The target was the DUF3775 domain-containing protein from Thioalkalivibrio.

Target sequence: MTLPLGIEDDTLARLIQAAREFHAKEEVVFPDSSPDTSDDDWAMQVLADHAGDLTLRELEDTLSGLGPEYQAELQALSAVGRGDYAVEEWEGALEDARDDWSPDTAHRLIANPMIADEWEAGLEQMQAADR

Starting minibinder sequence: SEELTEEEKEESKAKIRALKRIIVDNPKMSIEEFKEIAKKVNDKEAQAYAIRKAIYFKAILAKLRSQ

Here is the predicted structure of the unmutated complex.
Amino acid sequence: MTLPLGIEDDTLARLIQAAREFHAKEEVVFPDSSPDTSDDDWAMQVLADHAGDLTLRELEDTLSGLGPEYQAELQALSAVGRGDYAVEEWEGALEDARDDWSPDTAHRLIANPMIADEWEAGLEQMQAADR
Amino acid sequence: SEELTEEEKEESKAKIRALKRIIVDNPKMSIEEFKEIAKKVNDKEAQAYAIRKAIYFKAILAKLRSQ
């Protein structure tokens, strides 16, 4: 494999799956029907529902353990996946992600409810271009 | 109580994705500001769903930052 990603393939696949599972739980707990509660009450319920969530802890542990360089790779991959960069622009996307990196980057990646789809789409685009 | 076509369902999903992108890219935007933007989408179901997702996003982000 010659993809320009430093992250191990198995680690990326597990991150995608864990993010998808974590965010899918919110869909089950909060259906489309509009509850008659304030935004603050709803936010506190979301926090309580995820307080002991092993999937959230595993995501946080995995991302924190990767360090800044791989976190920037994950951000760049999501940017390609959502269409902000073409695959041919990968080096620019990665440079922008490195410039934007902060200690908060992992948290924003985890909190993004679209992140699993974006990572998967980015990976598929990178793999297709590598052939 | 009308059945949505597959084309209408895909339009609604696209509206939801666009709205979610706005809050994710602007995490400092208040939920009240986001609601004003969401009102401009002519799809009440997409609007309501996107607002719930924006609240979810901010709650999770706040929890992670407080650790």

All structures and changes in binding described here were predicted by computation, and none was measured.

The first design carried Arg52→Asn/Lys53→Asn in the binder's third helix. Arg52 had hydrogen-bonded to the target backbone at Phe30, Pro31 and Ser33, while Lys53 had formed salt bridges with target Glu26 and Glu27. The predicted effect was negative, and the starting design remained the incumbent. No reliable complex emerged, but short, neutral asparagines probably could not replace those interactions.

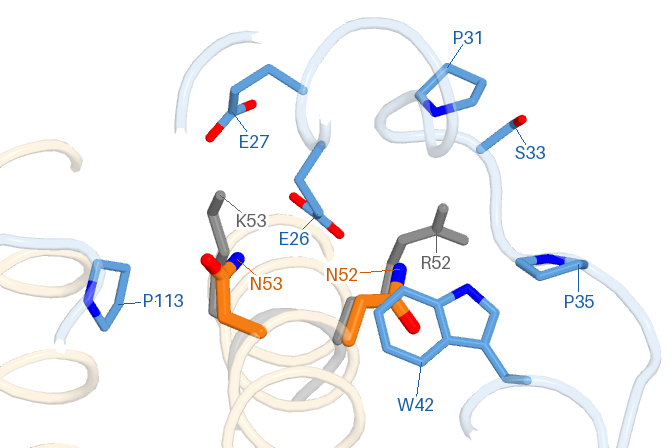
Arg52→Asn/Lys53→Asn overlaid on the earlier pose near target Glu26, Glu27 and Trp42, with old side chains gray, new ones orange and target residues blue. Here and below, any dashes link polar atoms that lie close in one sampled model; only those that persist from model to model count as bonds in the text.

Ile31→Asn/Phe57→Trp altered a second-helix residue that grazed target Asp39 and a third-helix ring resting on target Ala111 and Asn112. By the model, this design was less likely to bind. Its placement was uncertain, so crowding by the larger indole remained only a possibility.

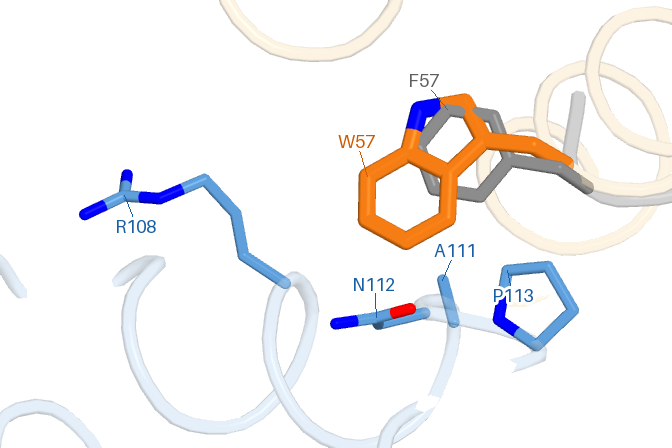
Phe57→Trp beside target Ala111, Asn112 and Pro113.

Arg52→Tyr/Ile60→Leu replaced the backbone-binding arginine and a third-helix isoleucine lying against target Phe22 and Ala111. A large predicted gain made this design the incumbent. Tyr52 lay against target Phe30, Pro31 and Trp42, Leu60 additionally reached target Leu47, and binder Asp25 gained a salt bridge with target Arg82. Better nonpolar packing may have outweighed the lost hydrogen bonds, although neither mutation was tested alone.

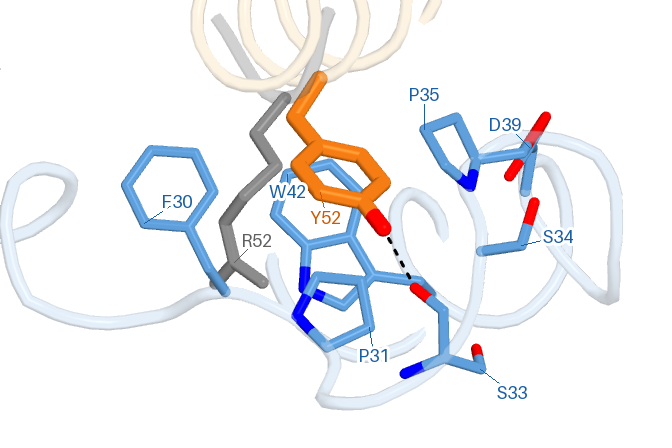
Arg52→Tyr near target Phe30, Pro31 and Trp42.

The next design was Arg21→Glu/Tyr49→Trp. Arg21, in the first helix, had pressed against the like-charged target Arg82, and Tyr49, in the third, had hydrogen-bonded to target Glu27 and touched Phe30. The pair was expected to hurt greatly. The model could not place the binder reliably, leaving it unclear why an apparently complementary charge at position 21 did not suffice.

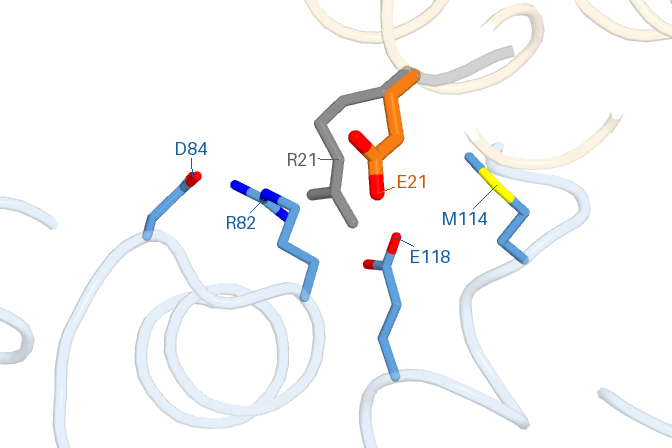
Arg21→Glu near target Arg82 and Asp84.

At the binder's C-terminal end, Arg65→Tyr/Gln67→Lys changed an arginine salt-bridged to target Asp104 and a loop glutamine that brushed target Glu60. The predicted loss was large, and no dependable pose was obtained. Tyrosine's inability to pair ionically with Asp104 was one plausible cause.

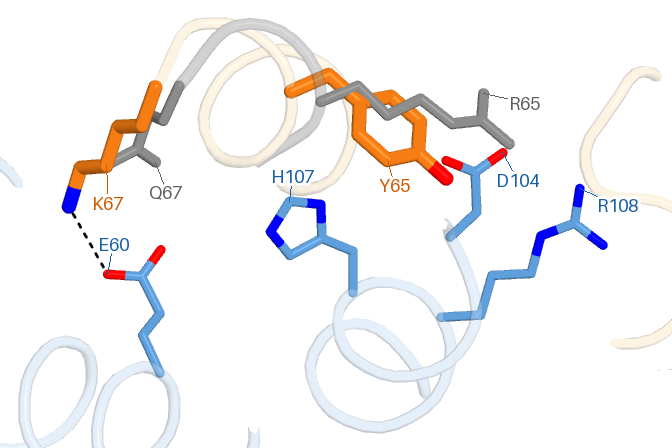
Arg65→Tyr/Gln67→Lys near target Glu60, Asp104 and His107.

Tyr52→Arg/Lys63→Tyr returned arginine to the site beside target Phe30, Pro31 and Trp42 and replaced a third-helix lysine that scarcely reached target Leu47. The predicted effect was positive, and both mutations were carried forward. Arg52 touched Phe30 without regaining its hydrogen bonds, while Tyr63 covered target Leu47 and Leu56. An aromatic ring plausibly suited these leucines better than a charged side chain, though its contribution was not isolated.

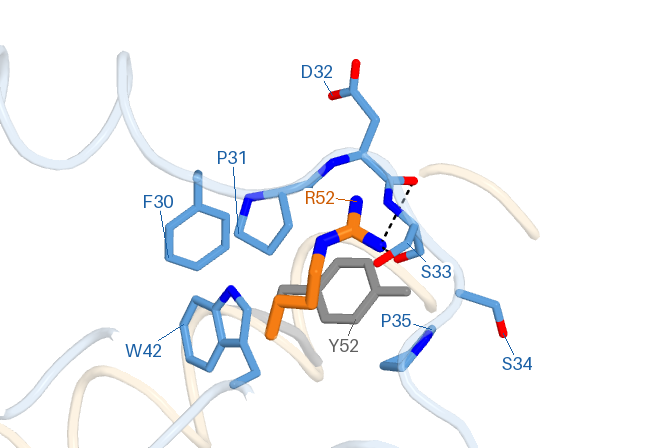
Tyr52→Arg beside target Phe30, Pro31 and Trp42.

In Arg17→Lys/Tyr49→Gln/Phe57→Gln, the first-helix arginine had only skimmed target Met114, the tyrosine by now lacked a steady partner, and the phenylalanine had rested on target Ala111. The model rated this design far less likely to bind. Lys17 packed against Met114 and Gln57 hydrogen-bonded to the Ala111 backbone, but binder Asp25 lost its salt bridge. The new hydrogen bond may have been poor compensation for an aromatic surface.

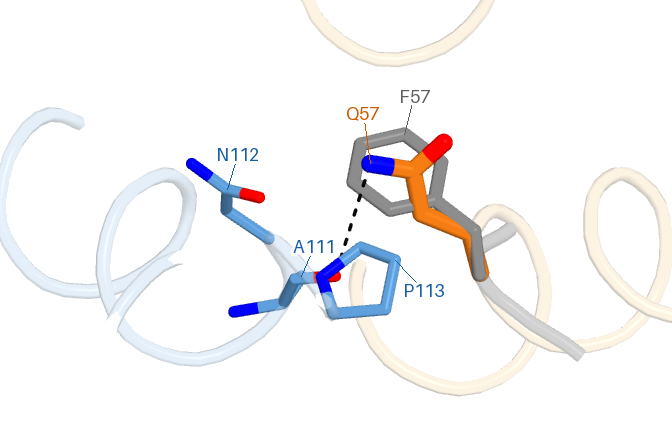
Phe57→Gln beside target Ala111, Asn112 and Pro113.

Leu60→Tyr/Leu64→Ala/Arg65→Asn remodelled the end of the third helix. On the target, Leu60 had contacted Phe22, His50, Leu56 and Ala111; Leu64 had met Glu60, His107 and Ile110; and Arg65 had paired with Asp104. The predicted effect was strongly negative. Without a trustworthy structure, crowding at 60, a cavity at 64 and the missing charge at 65 were all possible explanations.

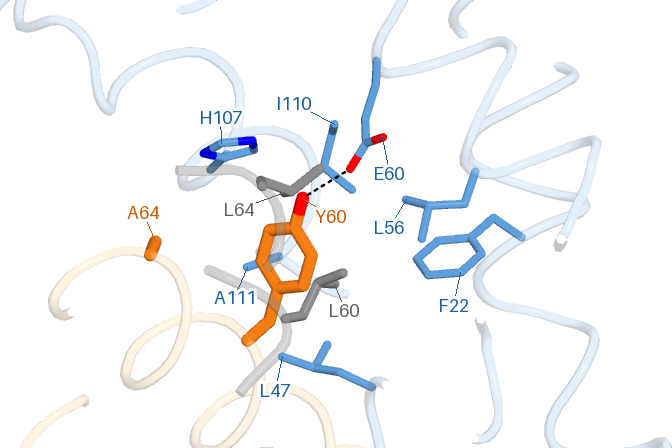
Leu60→Tyr/Leu64→Ala among target Phe22, Leu56, His107 and Ile110.

Arg65→Leu changed only the residue that paired with target Asp104 and leaned on His107. It was expected to hurt. Leucine still touched Asp104 but formed no salt bridge, and binder Asp25 also lost its bridge to target Arg82. Nonpolar contact thus seemed an inadequate substitute for a positive charge beside this carboxylate.

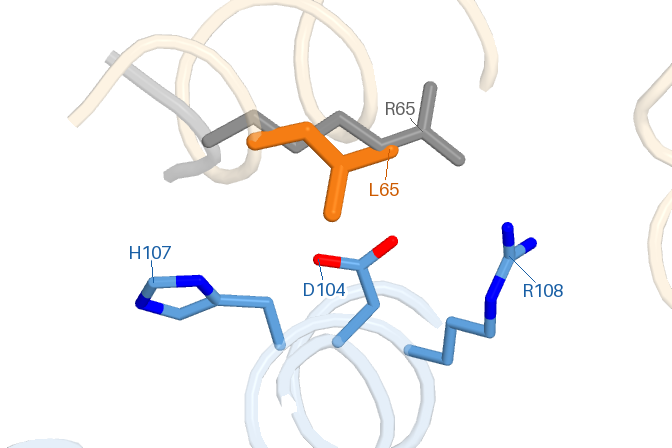
Arg65→Leu near target Asp104, His107 and Arg108.

Lys28→Glu/Arg65→Lys combined a different replacement of that arginine with a charge reversal at a binder loop position that had no stable target contact. The result was a predicted loss. Lys65 kept the salt bridge to target Asp104 but not the contact with His107, and Glu28 remained unengaged. Arginine's reach and flat guanidinium group may therefore have mattered in addition to its charge.

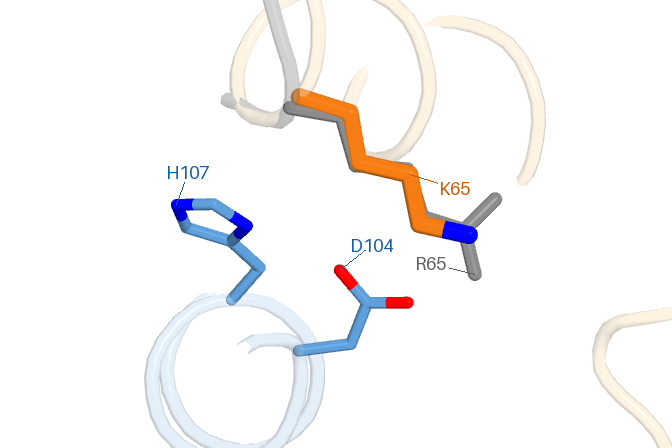
Arg65→Lys beside target Asp104 and His107.

Lys53→Leu/Tyr56→Lys altered the middle of the third helix, where Lys53 had paired with target Glu26 and Tyr56 had lain against target Glu26, Val46 and His50. Binding became less likely, by the model. Leu53 found no lasting partner, and Lys56 touched Glu26 and Val46 without forming a salt bridge. Moving the charge by one helical turn apparently sacrificed both an ion pair and ring packing.

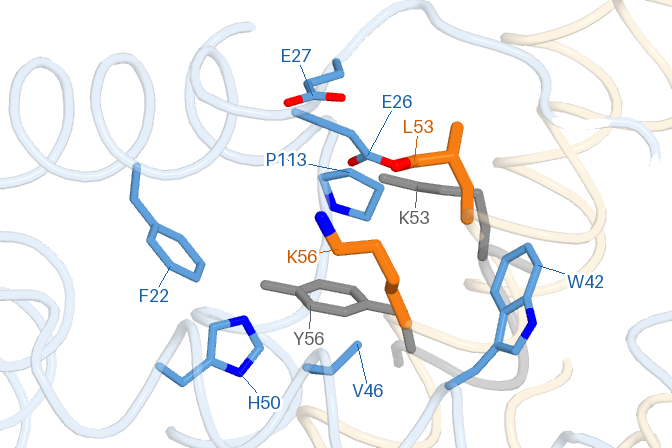
Lys53→Leu/Tyr56→Lys near target Glu26, Val46 and His50.

Arg21→Asp/Tyr56→Asn replaced the same tyrosine along with Arg21, which in the incumbent hydrogen-bonded to the backbone of target Arg82 and paired with target Asp84. A large loss was predicted, with no well-defined complex. Aspartate might have been repelled by Asp84, and asparagine offered little surface for covering target Val46.

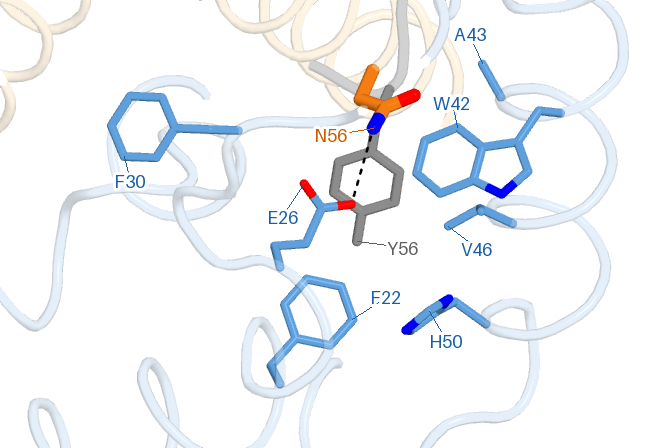
Tyr56→Asn near target Glu26, Val46 and His50.

Lys20→Met/Lys28→Glu/Tyr56→Trp changed a first-helix lysine lying on target Met114, the unengaged loop lysine, and the tyrosine against target Glu26, Val46 and His50. The combination was expected to help and became the incumbent. Met20 contacted target Pro113 as well as Met114, while Trp56 settled against target Phe22, Glu26, Val46 and Leu47 and hydrogen-bonded to His23. Binder Phe57 also gained contact with target Asn112 and Pro113. Since Glu28 still had no steady partner, broader nonpolar packing was the likeliest reason, although credit could not be divided among the mutations.

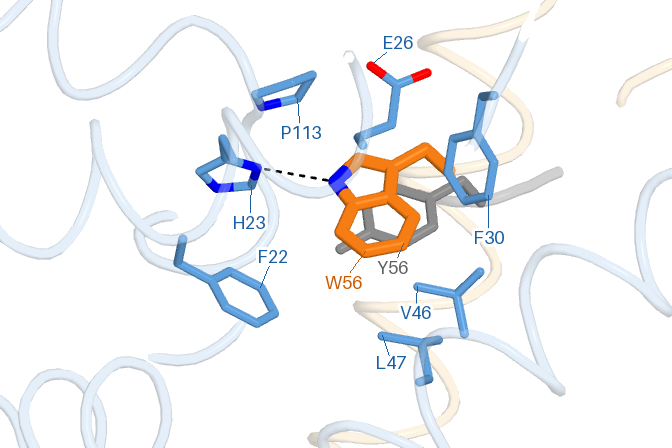
Tyr56→Trp among target Phe22, His23, Val46 and Leu47.

Lys53→His/Arg65→Ser exchanged two basic residues, the first bridging to target Glu26 and Glu27 and the second to target Asp104. This design was much less likely to bind, according to the model. His53 only grazed the glutamates, and Ser65 hardly reached target His107. Losing ion pairs at both acidic sites probably outweighed a new one between binder Lys35 and target Asp39.

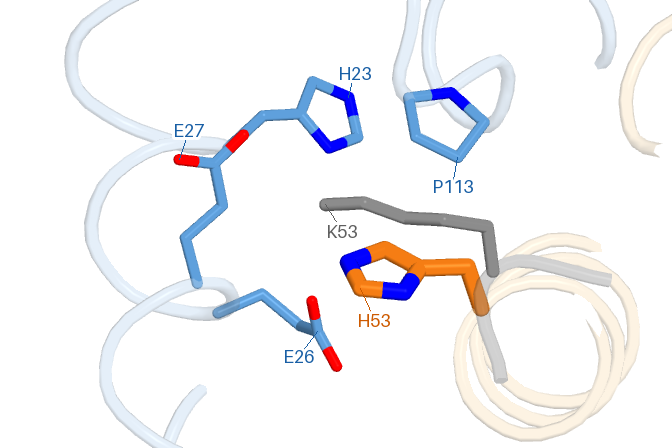
Lys53→His near target Glu26, Glu27 and Pro113.

Ala59→Tyr/Leu60→Asp involved third-helix neighbours, the alanine in marginal contact with target Ala43, Met44 and Leu47 and the leucine seated against target Phe22, Leu47 and Ala111. The predicted effect was severely negative. No credible pose resulted, but a carboxylate in this nonpolar site would be costly to strip of water, and tyrosine may have been too large for position 59.

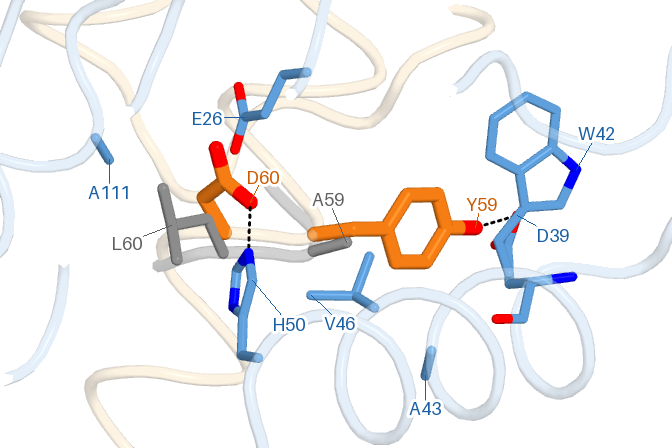
Ala59→Tyr/Leu60→Asp with target Trp42, Ala43, Val46 and Ala111.

Leu64→Ser was a single mutation of the residue packed against target Glu60, His107 and Ile110. It produced a large predicted loss. Serine retained only the His107 contact, suggesting that this position needed a nonpolar side chain long enough to reach Ile110.

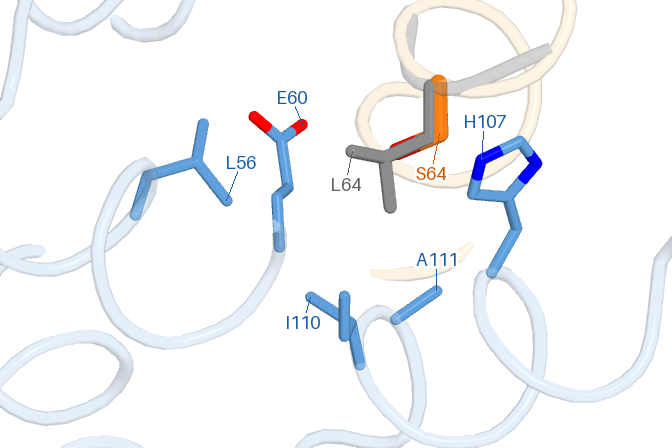
Leu64→Ser near target Glu60, His107 and Ile110.

Asp25→Ala/Phe57→Tyr changed the first-helix partner of target Arg82 and the ring lying across target Ala111, Asn112 and Pro113. Together they were expected to hurt. Tyr57 kept the same neighbours, whereas Ala25 made no steady contact. The missing salt bridge was the more evident explanation, though a cost from the added hydroxyl could not be excluded.

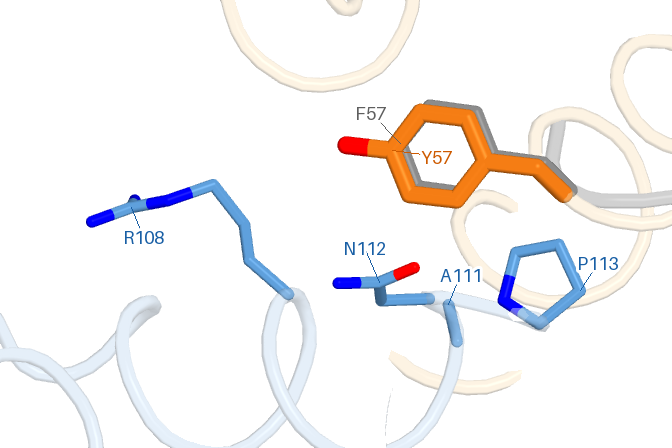
Phe57→Tyr beside target Ala111, Asn112 and Pro113.

Arg52→Leu/Leu64→Phe came next. In the incumbent, Arg52 paired with target Glu26, hydrogen-bonded to the Phe30 backbone and touched Trp42, while Leu64 met target Glu60, His107 and Ile110. The predicted effect was negative. Leu52 touched Glu26 and Phe30 without polar bonds, and Phe64 traded Glu60 for target Leu56 and Ala111. The added ring contacts may not have repaid the loss of arginine's interactions.

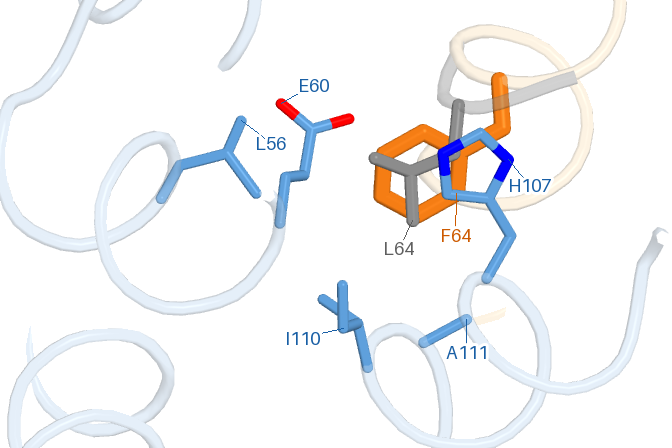
Leu64→Phe among target Leu56, His107, Ile110 and Ala111.

Ala59→Val enlarged the residue in marginal contact with target Ala43, Met44 and Leu47. By the model, this design was more likely to bind, and it became the incumbent. Valine packed against all of those residues, and binder Trp56 also reached Ala43. A modest increase in nonpolar bulk appeared to fill the space that alanine had left against the target helix.

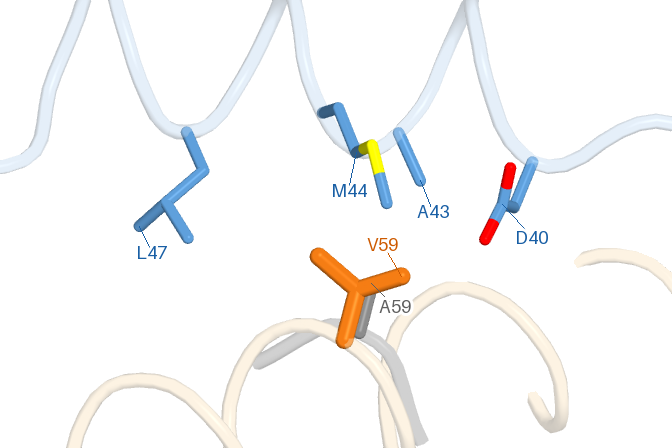
Ala59→Val beside target Ala43, Met44 and Leu47.

This design was the best of the series, with a large predicted gain over the start. It carried Lys20→Met/Lys28→Glu/Tyr56→Trp/Ala59→Val/Ile60→Leu/Lys63→Tyr, and its interface was modelled with confidence.

Final sequence: SEELTEEEKEESKAKIRALMRIIVDNPEMSIEEFKEIAKKVNDKEAQAYAIRKAIWFKVLLAYLRSQ

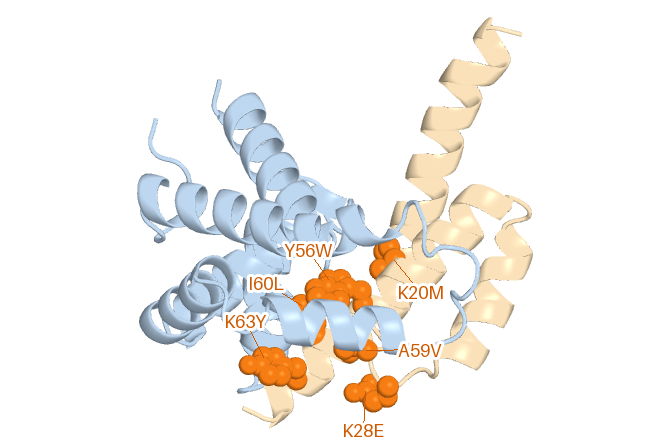
The final complex, with the target pale blue, the binder pale orange and side chains differing from the start shown as orange spheres.

Overall, the predictions favored a nonpolar face on the binder's third helix, with each side chain sized to its site. This meant tryptophan at 56 against target Phe22, Val46 and Leu47, valine at 59 against target Ala43 and Met44, and leucine at 60 between target Phe22 and Ala111. Phenylalanine at 57 covered target Ala111 to Pro113, tyrosine at 63 lay on target Leu47, and leucine at 64 reached target His107 and Ile110. Methionine at 20 extended the packing to target Pro113 and Met114.

Around this face, the favored designs matched the target's charges: binder Lys53 with Glu26 and Glu27, binder Arg65 with Asp104, binder Arg21 with Asp84, and binder Asp25 with Arg82. Position 52 accommodated arginine or tyrosine near target Trp42. The evidence was most direct at 59, 64 and 65, which were mutated singly, while the other preferences were inferred from combinations. The predictions disfavored removing these salt bridges, placing small polar or charged residues in the nonpolar face, and adding bulk indiscriminately, since designs with larger aromatic side chains at 57, 59, 60 or 64 all fell behind their incumbents.